Interviewer: The surface this binder covers is a helical face of a DUF4913 domain-containing protein from Streptomycetaceae, where aromatic side chains lie between charged ones. The binder is a 72-residue minibinder.

The target sequence is MSPPERRARLRELRTWVEWLRHTAELHNEIPPCWYRHRWVREMLTALYLGWLRTYEGEKTPGRELAEAEWINTVHAFKPHMKLPACVSSHQEPPLPPPSNPAADEEWELYLATSADTTEAAKHPAEAEVRRMAAELDPPL

The starting design is SIFREHRRKFEEMARNKTSPEEIREYLKDPDIGNYLRFKYVRANIEDESLDGLSAEEFYDAVIAFVRDYGRR

Predicted starting complex, target first:
């Protein structure tokens, strides 16, 4: 997705979220800074797409069950969208340090040990997971 | 349901050719007004000129969109 397309889709989502916050009275569950929080943004995207399918499509038999299911999903997501630290203003979560030398050393040791043929033979499932992860690693 | 009521209201405004002044008053309401903004933005998702609109130009564009909706 190009940057202009991403910006346009985010604008679409934001206008819908503002409508939802007021209409469903979710001011305390959806903070104004929701778009700065990736997980909240993903949950709202899922709710938006489900809403479009349920409420903006053609009226069909069984629509009332789909509406109940969508409403249940909103309730299931509500406690996970609430950001107590952001009630009055956006509070950026603390960034981890750019590096952690001890954790970096443990990671490098894991790599070296997991590449050891003897170690891989002790844990065949681990070798298979490494192979699969290498195949799924996306290009830059 | 309340989630369908705003769609119905929007379609009614388009059908009845609601005056620009009345639509502008609806745009101040955070329920129906936000719905009208949403419908406009969604319908014009690929129009990059949205980024250059002043607040007043945006209001006027939404009003025109609502009034023209049922004519297509």
């Amino acid at each position: 997705m190009s940057p202009p397309e991403r910006r346009a889709r985010l604008r679409e989502l934001r206008t819908w979220v503002e409508w939802l916050r007021h209409t469903a009275e979710l001011h305390n569950e959806i903070p104004p800074c929701w778009y700065r929080h990736r997980w909240v943004r993903e949950m709202l995207t899922a709710l938006y797409l489900g809403w479009l399918r349920t409420y903006e499509g053609e009226k069909t038999p069984g629509r009332e069950l789909a509406e109940a299911e969508w409403i249940n999903t909103v309730h299931a997501f509500k406690p996970h969208m609430k950001l107590p630290a952001c009630v009055s203003s956006h509070q950026e979560p603390p960034l981890p340090p750019p590096s952690n030398p001890a954790a970096d050393e443990e990671w490098e040791l894991y790599l070296a040990t997991s590449a050891d043929t003897t170690e891989a033979a002790k844990h065949p499932a681990e070798a298979e997971v490494r192979r699969m992860a290498a195949e799924l690693d996306p290009p830059l | 349901s309340i989630f369908r009521e705003h769609r119905r209201k929007f379609e009614e405004m388009a059908r009845n050719k609601t005056s620009p002044e009345e639509i502008r008053e609806y745009l101040k309401d955070p329920d129906i007004g936000n719905y009208l903004r949403f419908k406009y933005v969604r319908a014009n998702i690929e129009d990059e000129s949205l980024d250059g609109l002043s607040a007043e130009e945006f209001y006027d564009a939404v009003i025109a969109f609502v009034r023209d909706y049922g004519r297509r």

How do they meet?

Designer: Every structure and every shift in binding here comes from computation, not measurement. Binder Phe3, just before helix 1, rests against target Trp19, Tyr55 and Trp70. From helix 3, binder Phe38 meets target Thr15, Trp16, Tyr48 and Trp51. Each step makes substitutions in the incumbent, the best binder so far.

Interviewer: Is p.Arg7Ala/p.Phe38Asn/p.Asp51Thr a poorer binder than the starting design?

Designer: Yes, it is predicted to be far poorer, with no reliable pose. It removes an arginine that bonds to the target backbone, a ring among the target's aromatics, and an aspartate paired with target Arg7 and Arg11. Any of these losses could matter.

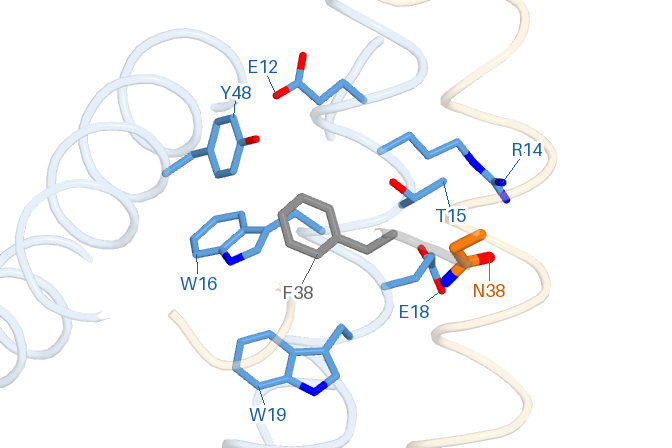
Binder p.Phe38Asn is overlaid on the starting pose, old side chain gray and new orange, with target residues including Trp16 and Tyr48 in blue. These views use one predicted model apiece and draw its polar contacts as dashes; the text goes by what most predictions agree on, which may be fewer bonds.

Interviewer: Does p.Arg4Tyr/p.Asp31Ser/p.Phe38His improve or worsen binding?

Designer: It greatly worsens predicted binding, leaving the placement uncertain. Tyrosine cannot reproduce binder Arg4's salt bridge to target Glu67, and histidine may be too polar for the aromatic patch.

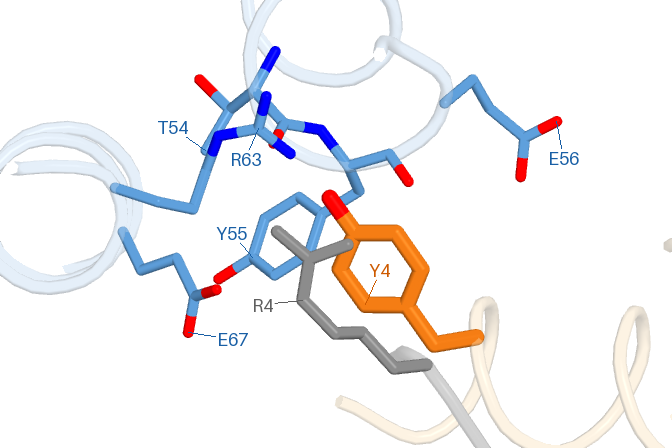
Binder p.Arg4Tyr is overlaid near target Tyr55, Arg63 and Glu67.

Interviewer: Would p.Arg7Phe/p.Phe38Asn/p.Arg42Val be worth keeping?

Designer: No, computed binding declines sharply, and no convincing complex emerges. Besides losing Arg7 and Phe38, the binder gives up Arg42, whose bonds to target Glu12 and Tyr48 valine cannot make.

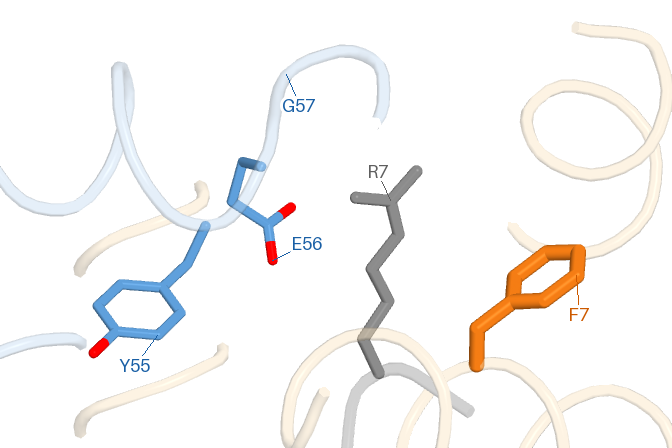
Binder p.Arg7Phe is overlaid near target Tyr55, Glu56 and Gly57.

Interviewer: Is p.Asn34Asp/p.Lys39Arg/p.Arg42Ala a poorer binder than the incumbent?

Designer: Yes, far poorer in prediction, without a trustworthy pose. The positive charge facing target Glu56 remains, so likelier causes are shortening binder Arg42 or placing an acid against target Trp19.

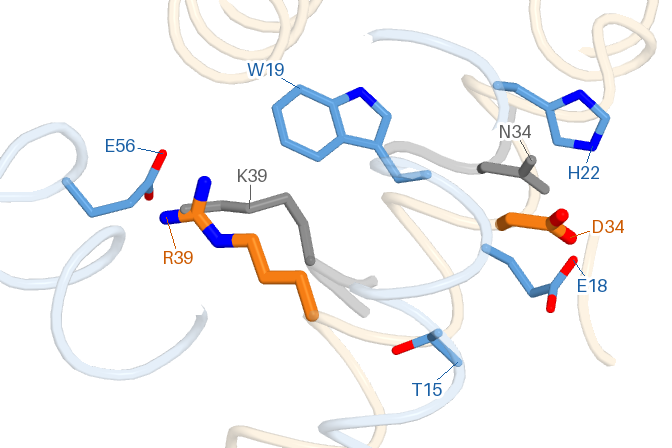
Binder p.Asn34Asp/p.Lys39Arg is overlaid near target Trp19 and Glu56.

Interviewer: Can you tell me whether p.Phe3Trp/p.Arg42Leu/p.Ile45Phe helps or hurts?

Designer: It hurts modelled binding badly, and the arrangement is unresolved. Larger rings may crowd the snug site around binder Phe3 or the loop contact with target Ala8, while leucine cannot pair with target Glu12.

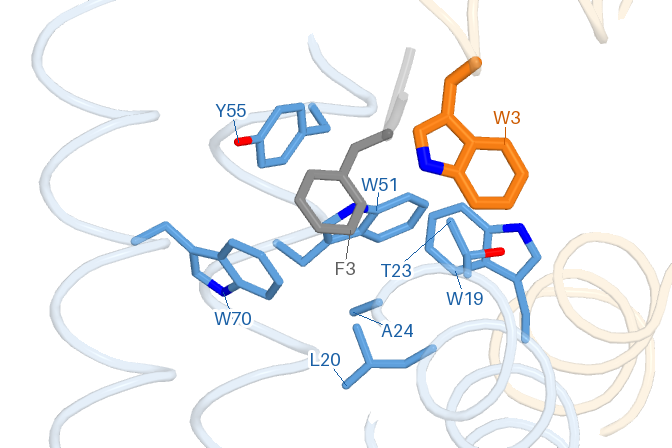
Binder p.Phe3Trp is overlaid near target Trp19, Tyr55 and Trp70.

Interviewer: If p.His6Met/p.Ile45Ala/p.Leu50Phe were adopted, would it be worth keeping?

Designer: No, predicted binding falls steeply, with no dependable pose. Methionine gives up binder His6's hydrogen bond to target Trp19, and alanine offers less surface to target Ala8, Arg9 and Glu12. Either could contribute.

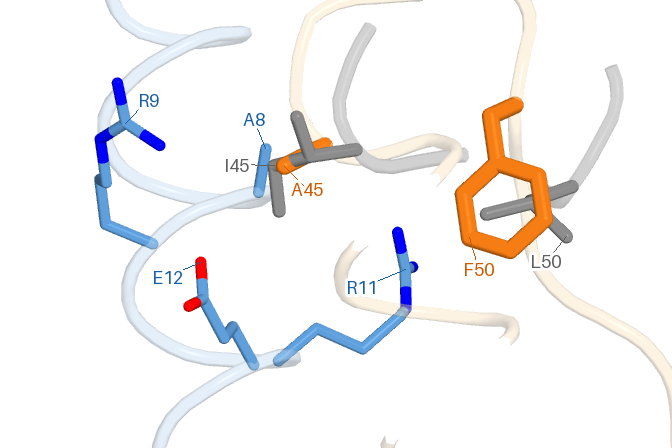
Binder p.Ile45Ala/p.Leu50Phe appears with target Ala8, Arg11 and Glu12.

Interviewer: Does p.Phe3Ile/p.Pro30Ile/p.Ile45Met make a poorer binder?

Designer: Yes, it is computed to be much poorer and cannot be placed confidently. Isoleucine may fit the target's aromatics less well than a flat ring, and the binder also loses the proline resting on target His22.

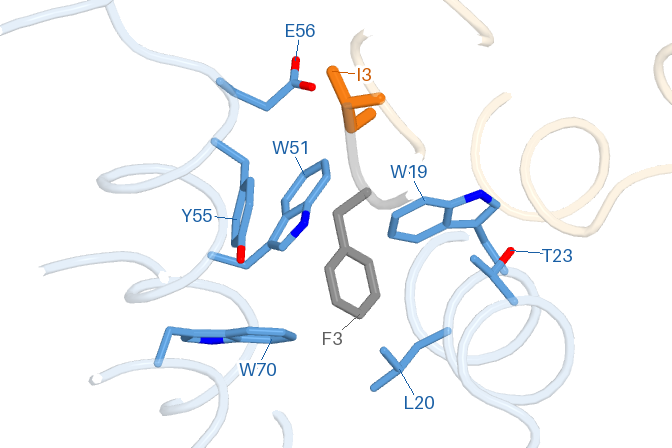
Binder p.Phe3Ile is overlaid near target Trp19, Tyr55 and Trp70.

Interviewer: Does p.Phe3Leu/p.Pro30Arg/p.Asn34Ile improve or worsen binding?

Designer: It worsens predicted binding greatly, again with no clear pose. Hydrophobicity alone may not suffice at binder position 3, but the side chains meeting target His22 and Trp19 from positions 30 and 34 change too.

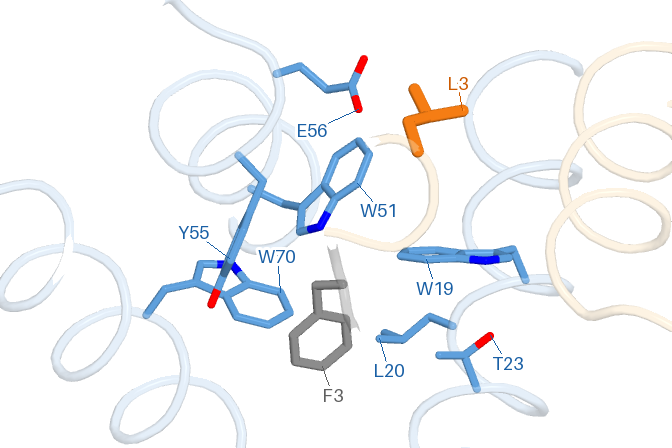
Binder p.Phe3Leu is overlaid near target Trp19, Tyr55 and Trp70.

Interviewer: Would p.Ile45Pro/p.Asp47Asn/p.Leu50Ile be worth adopting?

Designer: Yes, predicted binding improves, and this becomes the incumbent. Binder Pro45 only grazes the target where isoleucine packed, and Asn47 and Ile50 merely brush target Arg11. However, binder Glu48 in helix 4 gains salt bridges to target Arg7 and Arg11. A reshaped loop may present that acid better, though no single substitution can take the credit.

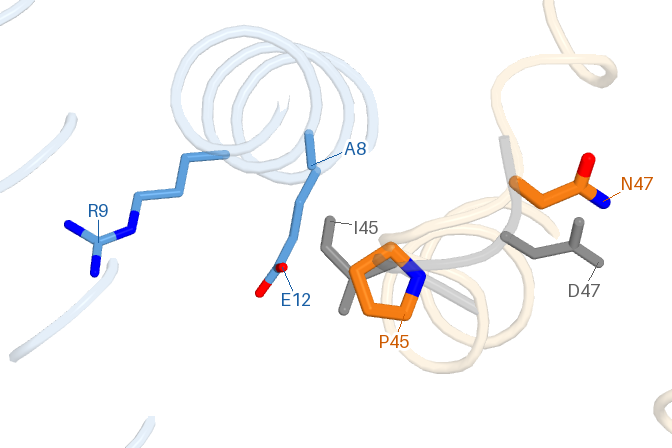
Binder p.Ile45Pro/p.Asp47Asn appears with target Ala8, Arg9 and Glu12.

Interviewer: Is p.Arg4Met/p.Phe38Tyr/p.Ile50Ala poorer than this incumbent?

Designer: Yes, it is a poorer binder in prediction. Binder Met4 still touches target Tyr55 but loses the salt bridge to Glu67. Binder Tyr38 keeps the ring's packing and bonds to target Tyr48, while binder Arg42 loses its own bond there. Binder Glu48 also parts from target Arg7, so lost charge pairing may explain the decline.

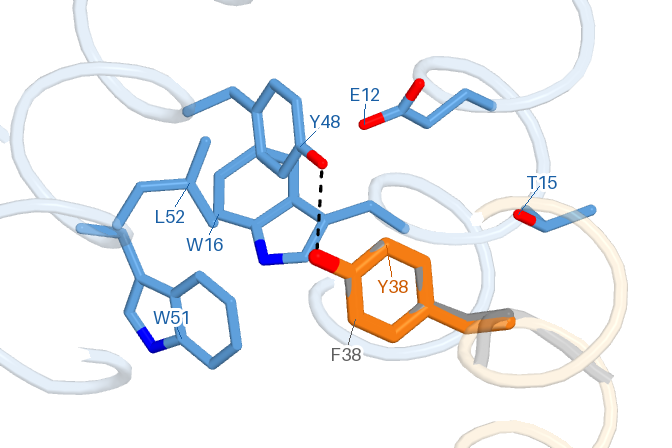
Binder p.Phe38Tyr appears with target Trp16, Tyr48 and Trp51.

Interviewer: Does p.Pro30Arg/p.Tyr35Lys/p.Asp51Trp strengthen or weaken binding?

Designer: It weakens computed binding severely, leaving no credible pose. Lysine puts a charge where binder Tyr35 lies against target Trp19 and Trp51, and tryptophan removes a salt bridge to target Arg11. Both look costly.

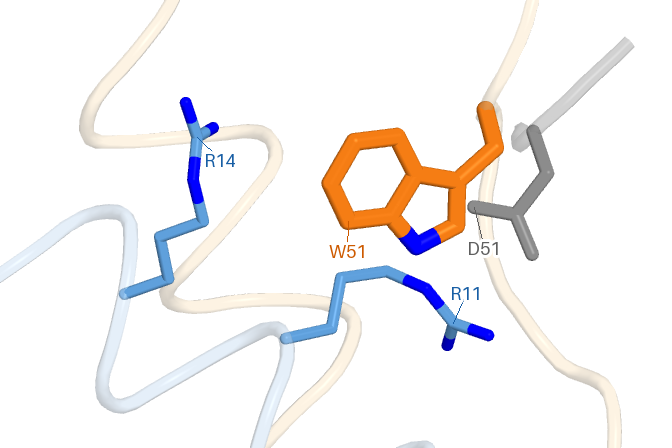
Binder p.Asp51Trp is overlaid near target Arg11 and Arg14.

Interviewer: Is p.Tyr26Ala/p.Arg37Lys/p.Lys39Gln worth keeping for binding purposes?

Designer: Yes, modelled binding improves, and all three substitutions carry forward. Binder positions 26 and 37 have no steady target contact before or after. Binder Gln39 hydrogen-bonds to target Glu56 in place of lysine's salt bridge. Binder Arg7 and Arg42 now pair with that glutamate, giving up backbone bonds and a salt bridge to target Glu12, respectively. Removing the lysine may make room for them, but it is not changed alone.

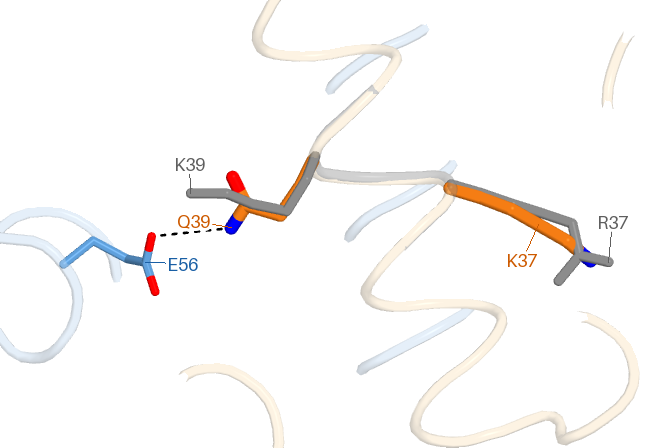
Binder p.Lys39Gln/p.Arg37Lys appears with target Glu56.

Interviewer: Is p.Arg4Tyr/p.His6Thr/p.Asp31Thr a poorer binder?

Designer: Yes, it is predicted to be far poorer. Binder Tyr4 hydrogen-bonds to target Arg63 but forfeits the salt bridge to target Glu67. Binder Thr6 loses histidine's hydrogen bond to target Trp19, and position 31 trades its bond to target Thr23 for a backbone bond to Trp19. The new contacts apparently do not compensate.

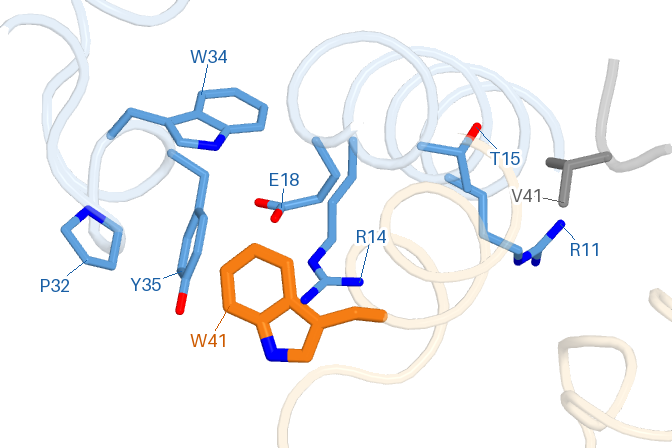
Binder p.Val41Trp is overlaid near target Arg11, Arg14 and Thr15.

Interviewer: One step comes just before that one, from the same incumbent. Does p.Pro30Ser/p.Val41Trp/p.Asp51Glu improve or worsen binding?

Designer: It greatly worsens predicted binding, with no settled pose. Tryptophan may be too bulky where binder Val41 fits against target Arg11, Glu12 and Thr15. The binder also loses its proline beside target His22 and lengthens an acid facing target Arg11.

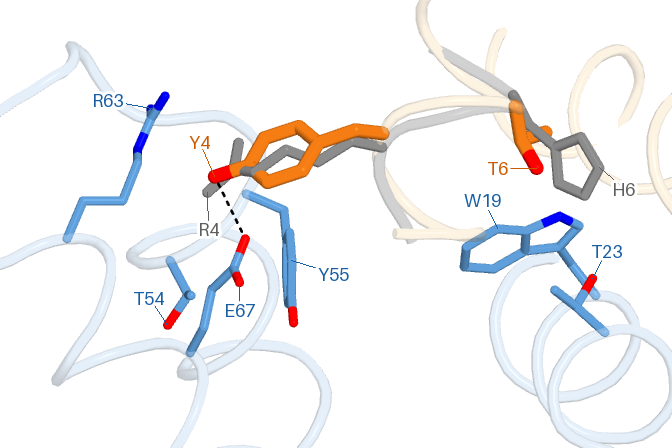
Binder p.Arg4Tyr/p.His6Thr appears with target Trp19, Arg63 and Glu67.

Interviewer: Would p.Arg4His/p.Asn34Trp/p.Val41Thr be worth keeping?

Designer: No, computed binding drops sharply. Binder Trp34 spreads across target Thr15, Trp16 and Trp19, but binder Tyr35 loses target Trp51, and Thr41 scarcely reaches the target. Binder His4 offers target Glu67 a hydrogen bond instead of a salt bridge. The added bulk may unseat helix 3.

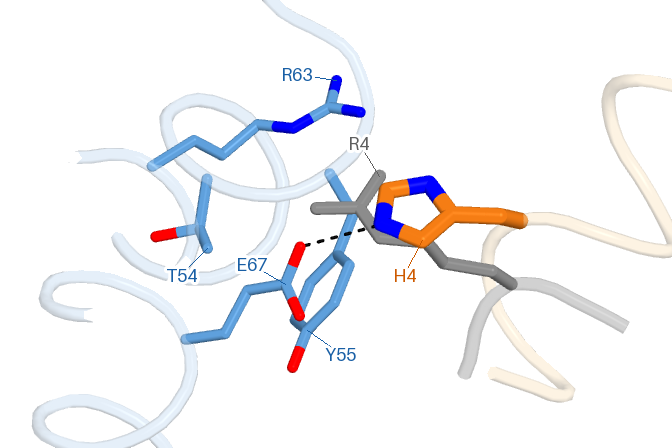
Binder p.Arg4His appears with target Tyr55, Arg63 and Glu67.

Interviewer: Is p.Ser1Thr/p.Arg7Ile/p.Pro30Asn poorer than the incumbent?

Designer: Yes, expected binding is much poorer and the placement uncertain. Binder Ser1 hardly meets the target, so losing the salt bridge to target Glu56 or the proline against target His22 seems the likelier cause.

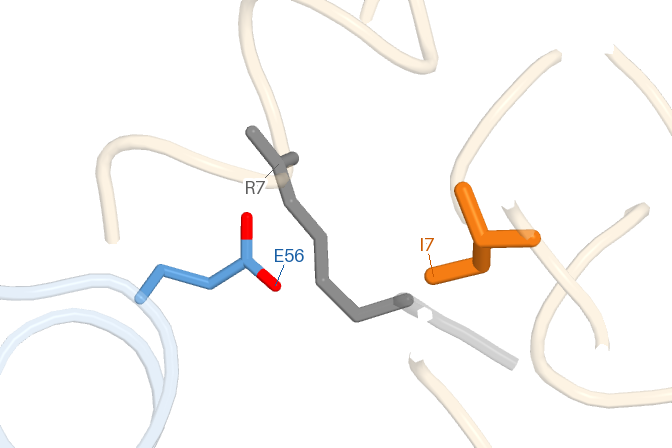
Binder p.Arg7Ile is overlaid near target Glu56.

Interviewer: Does p.Asn34Tyr/p.Phe38Ser/p.Pro45Trp improve or worsen binding?

Designer: It worsens modelled binding greatly. Binder Tyr34 reaches target Glu18 and His22, and binder Trp45 reaches target Glu5 and Arg9, but the serine only skims target Thr15 and Trp16. Rings added elsewhere seem unable to replace binder Phe38.

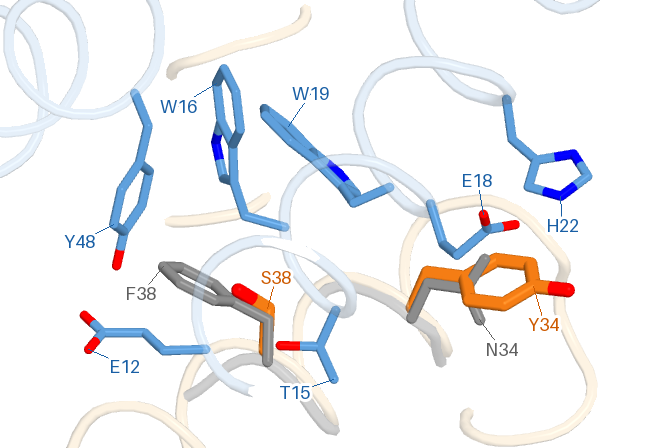
Binder p.Asn34Tyr/p.Phe38Ser appears with target Trp16, Trp19 and Tyr48.

Interviewer: If p.Arg4Tyr/p.Asp31Thr/p.Val41Thr were adopted, would it be worth keeping?

Designer: No, predicted binding declines. Binder Tyr4 hydrogen-bonds to target Arg63 and Glu67 but carries no charge. Binder Thr31 touches target His22 instead of bonding to Thr23, while binder Thr41 retains target Arg11 and Thr15. Binder Tyr35 loses target Trp51, and binder Gln39 its bond to target Glu56, so the cost may be shared.

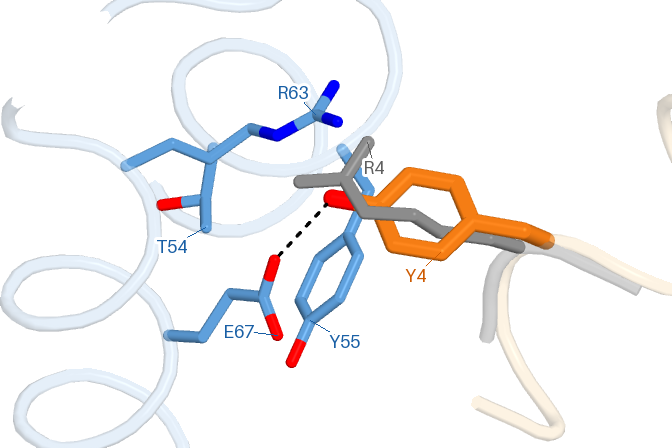
Binder p.Arg4Tyr appears with target Tyr55, Arg63 and Glu67.

Interviewer: Which design comes out best?

Designer: The one combining p.Ile45Pro/p.Asp47Asn/p.Leu50Ile with p.Tyr26Ala/p.Arg37Lys/p.Lys39Gln. It is predicted to bind far better than the start, with a confidently modelled interface.

Its sequence is SIFREHRRKFEEMARNKTSPEEIREALKDPDIGNYLKFQYVRANPENESIDGLSAEEFYDAVIAFVRDYGRR

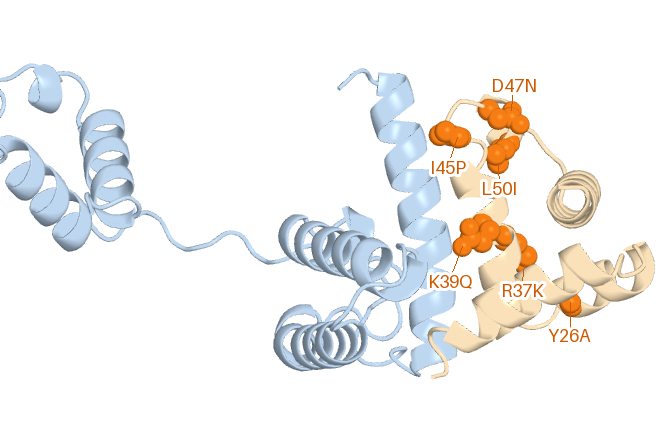
The whole final complex shows the target in pale blue and the binder in pale orange, with side chains that differ from the start as orange spheres.

Interviewer: What does this target want from a binder?

Designer: Because substitutions come in groups, each preference is an inference. The predictions favor binder Phe3, Tyr35 and Phe38 against the target's aromatics, supported by hydrogen-bonding His6 and compact Pro30 and Val41. Around these, they favor complementary charges: binder Arg4 facing target Glu67, binder Arg7 and Arg42 with neutral Gln39 around target Glu56, and binder Glu48 and Asp51 facing the target's Arg7 and Arg11 patch. They argue against shrinking the central rings, replacing those binder arginines with uncharged residues, or adding bulky rings at binder positions 34, 41 and 45.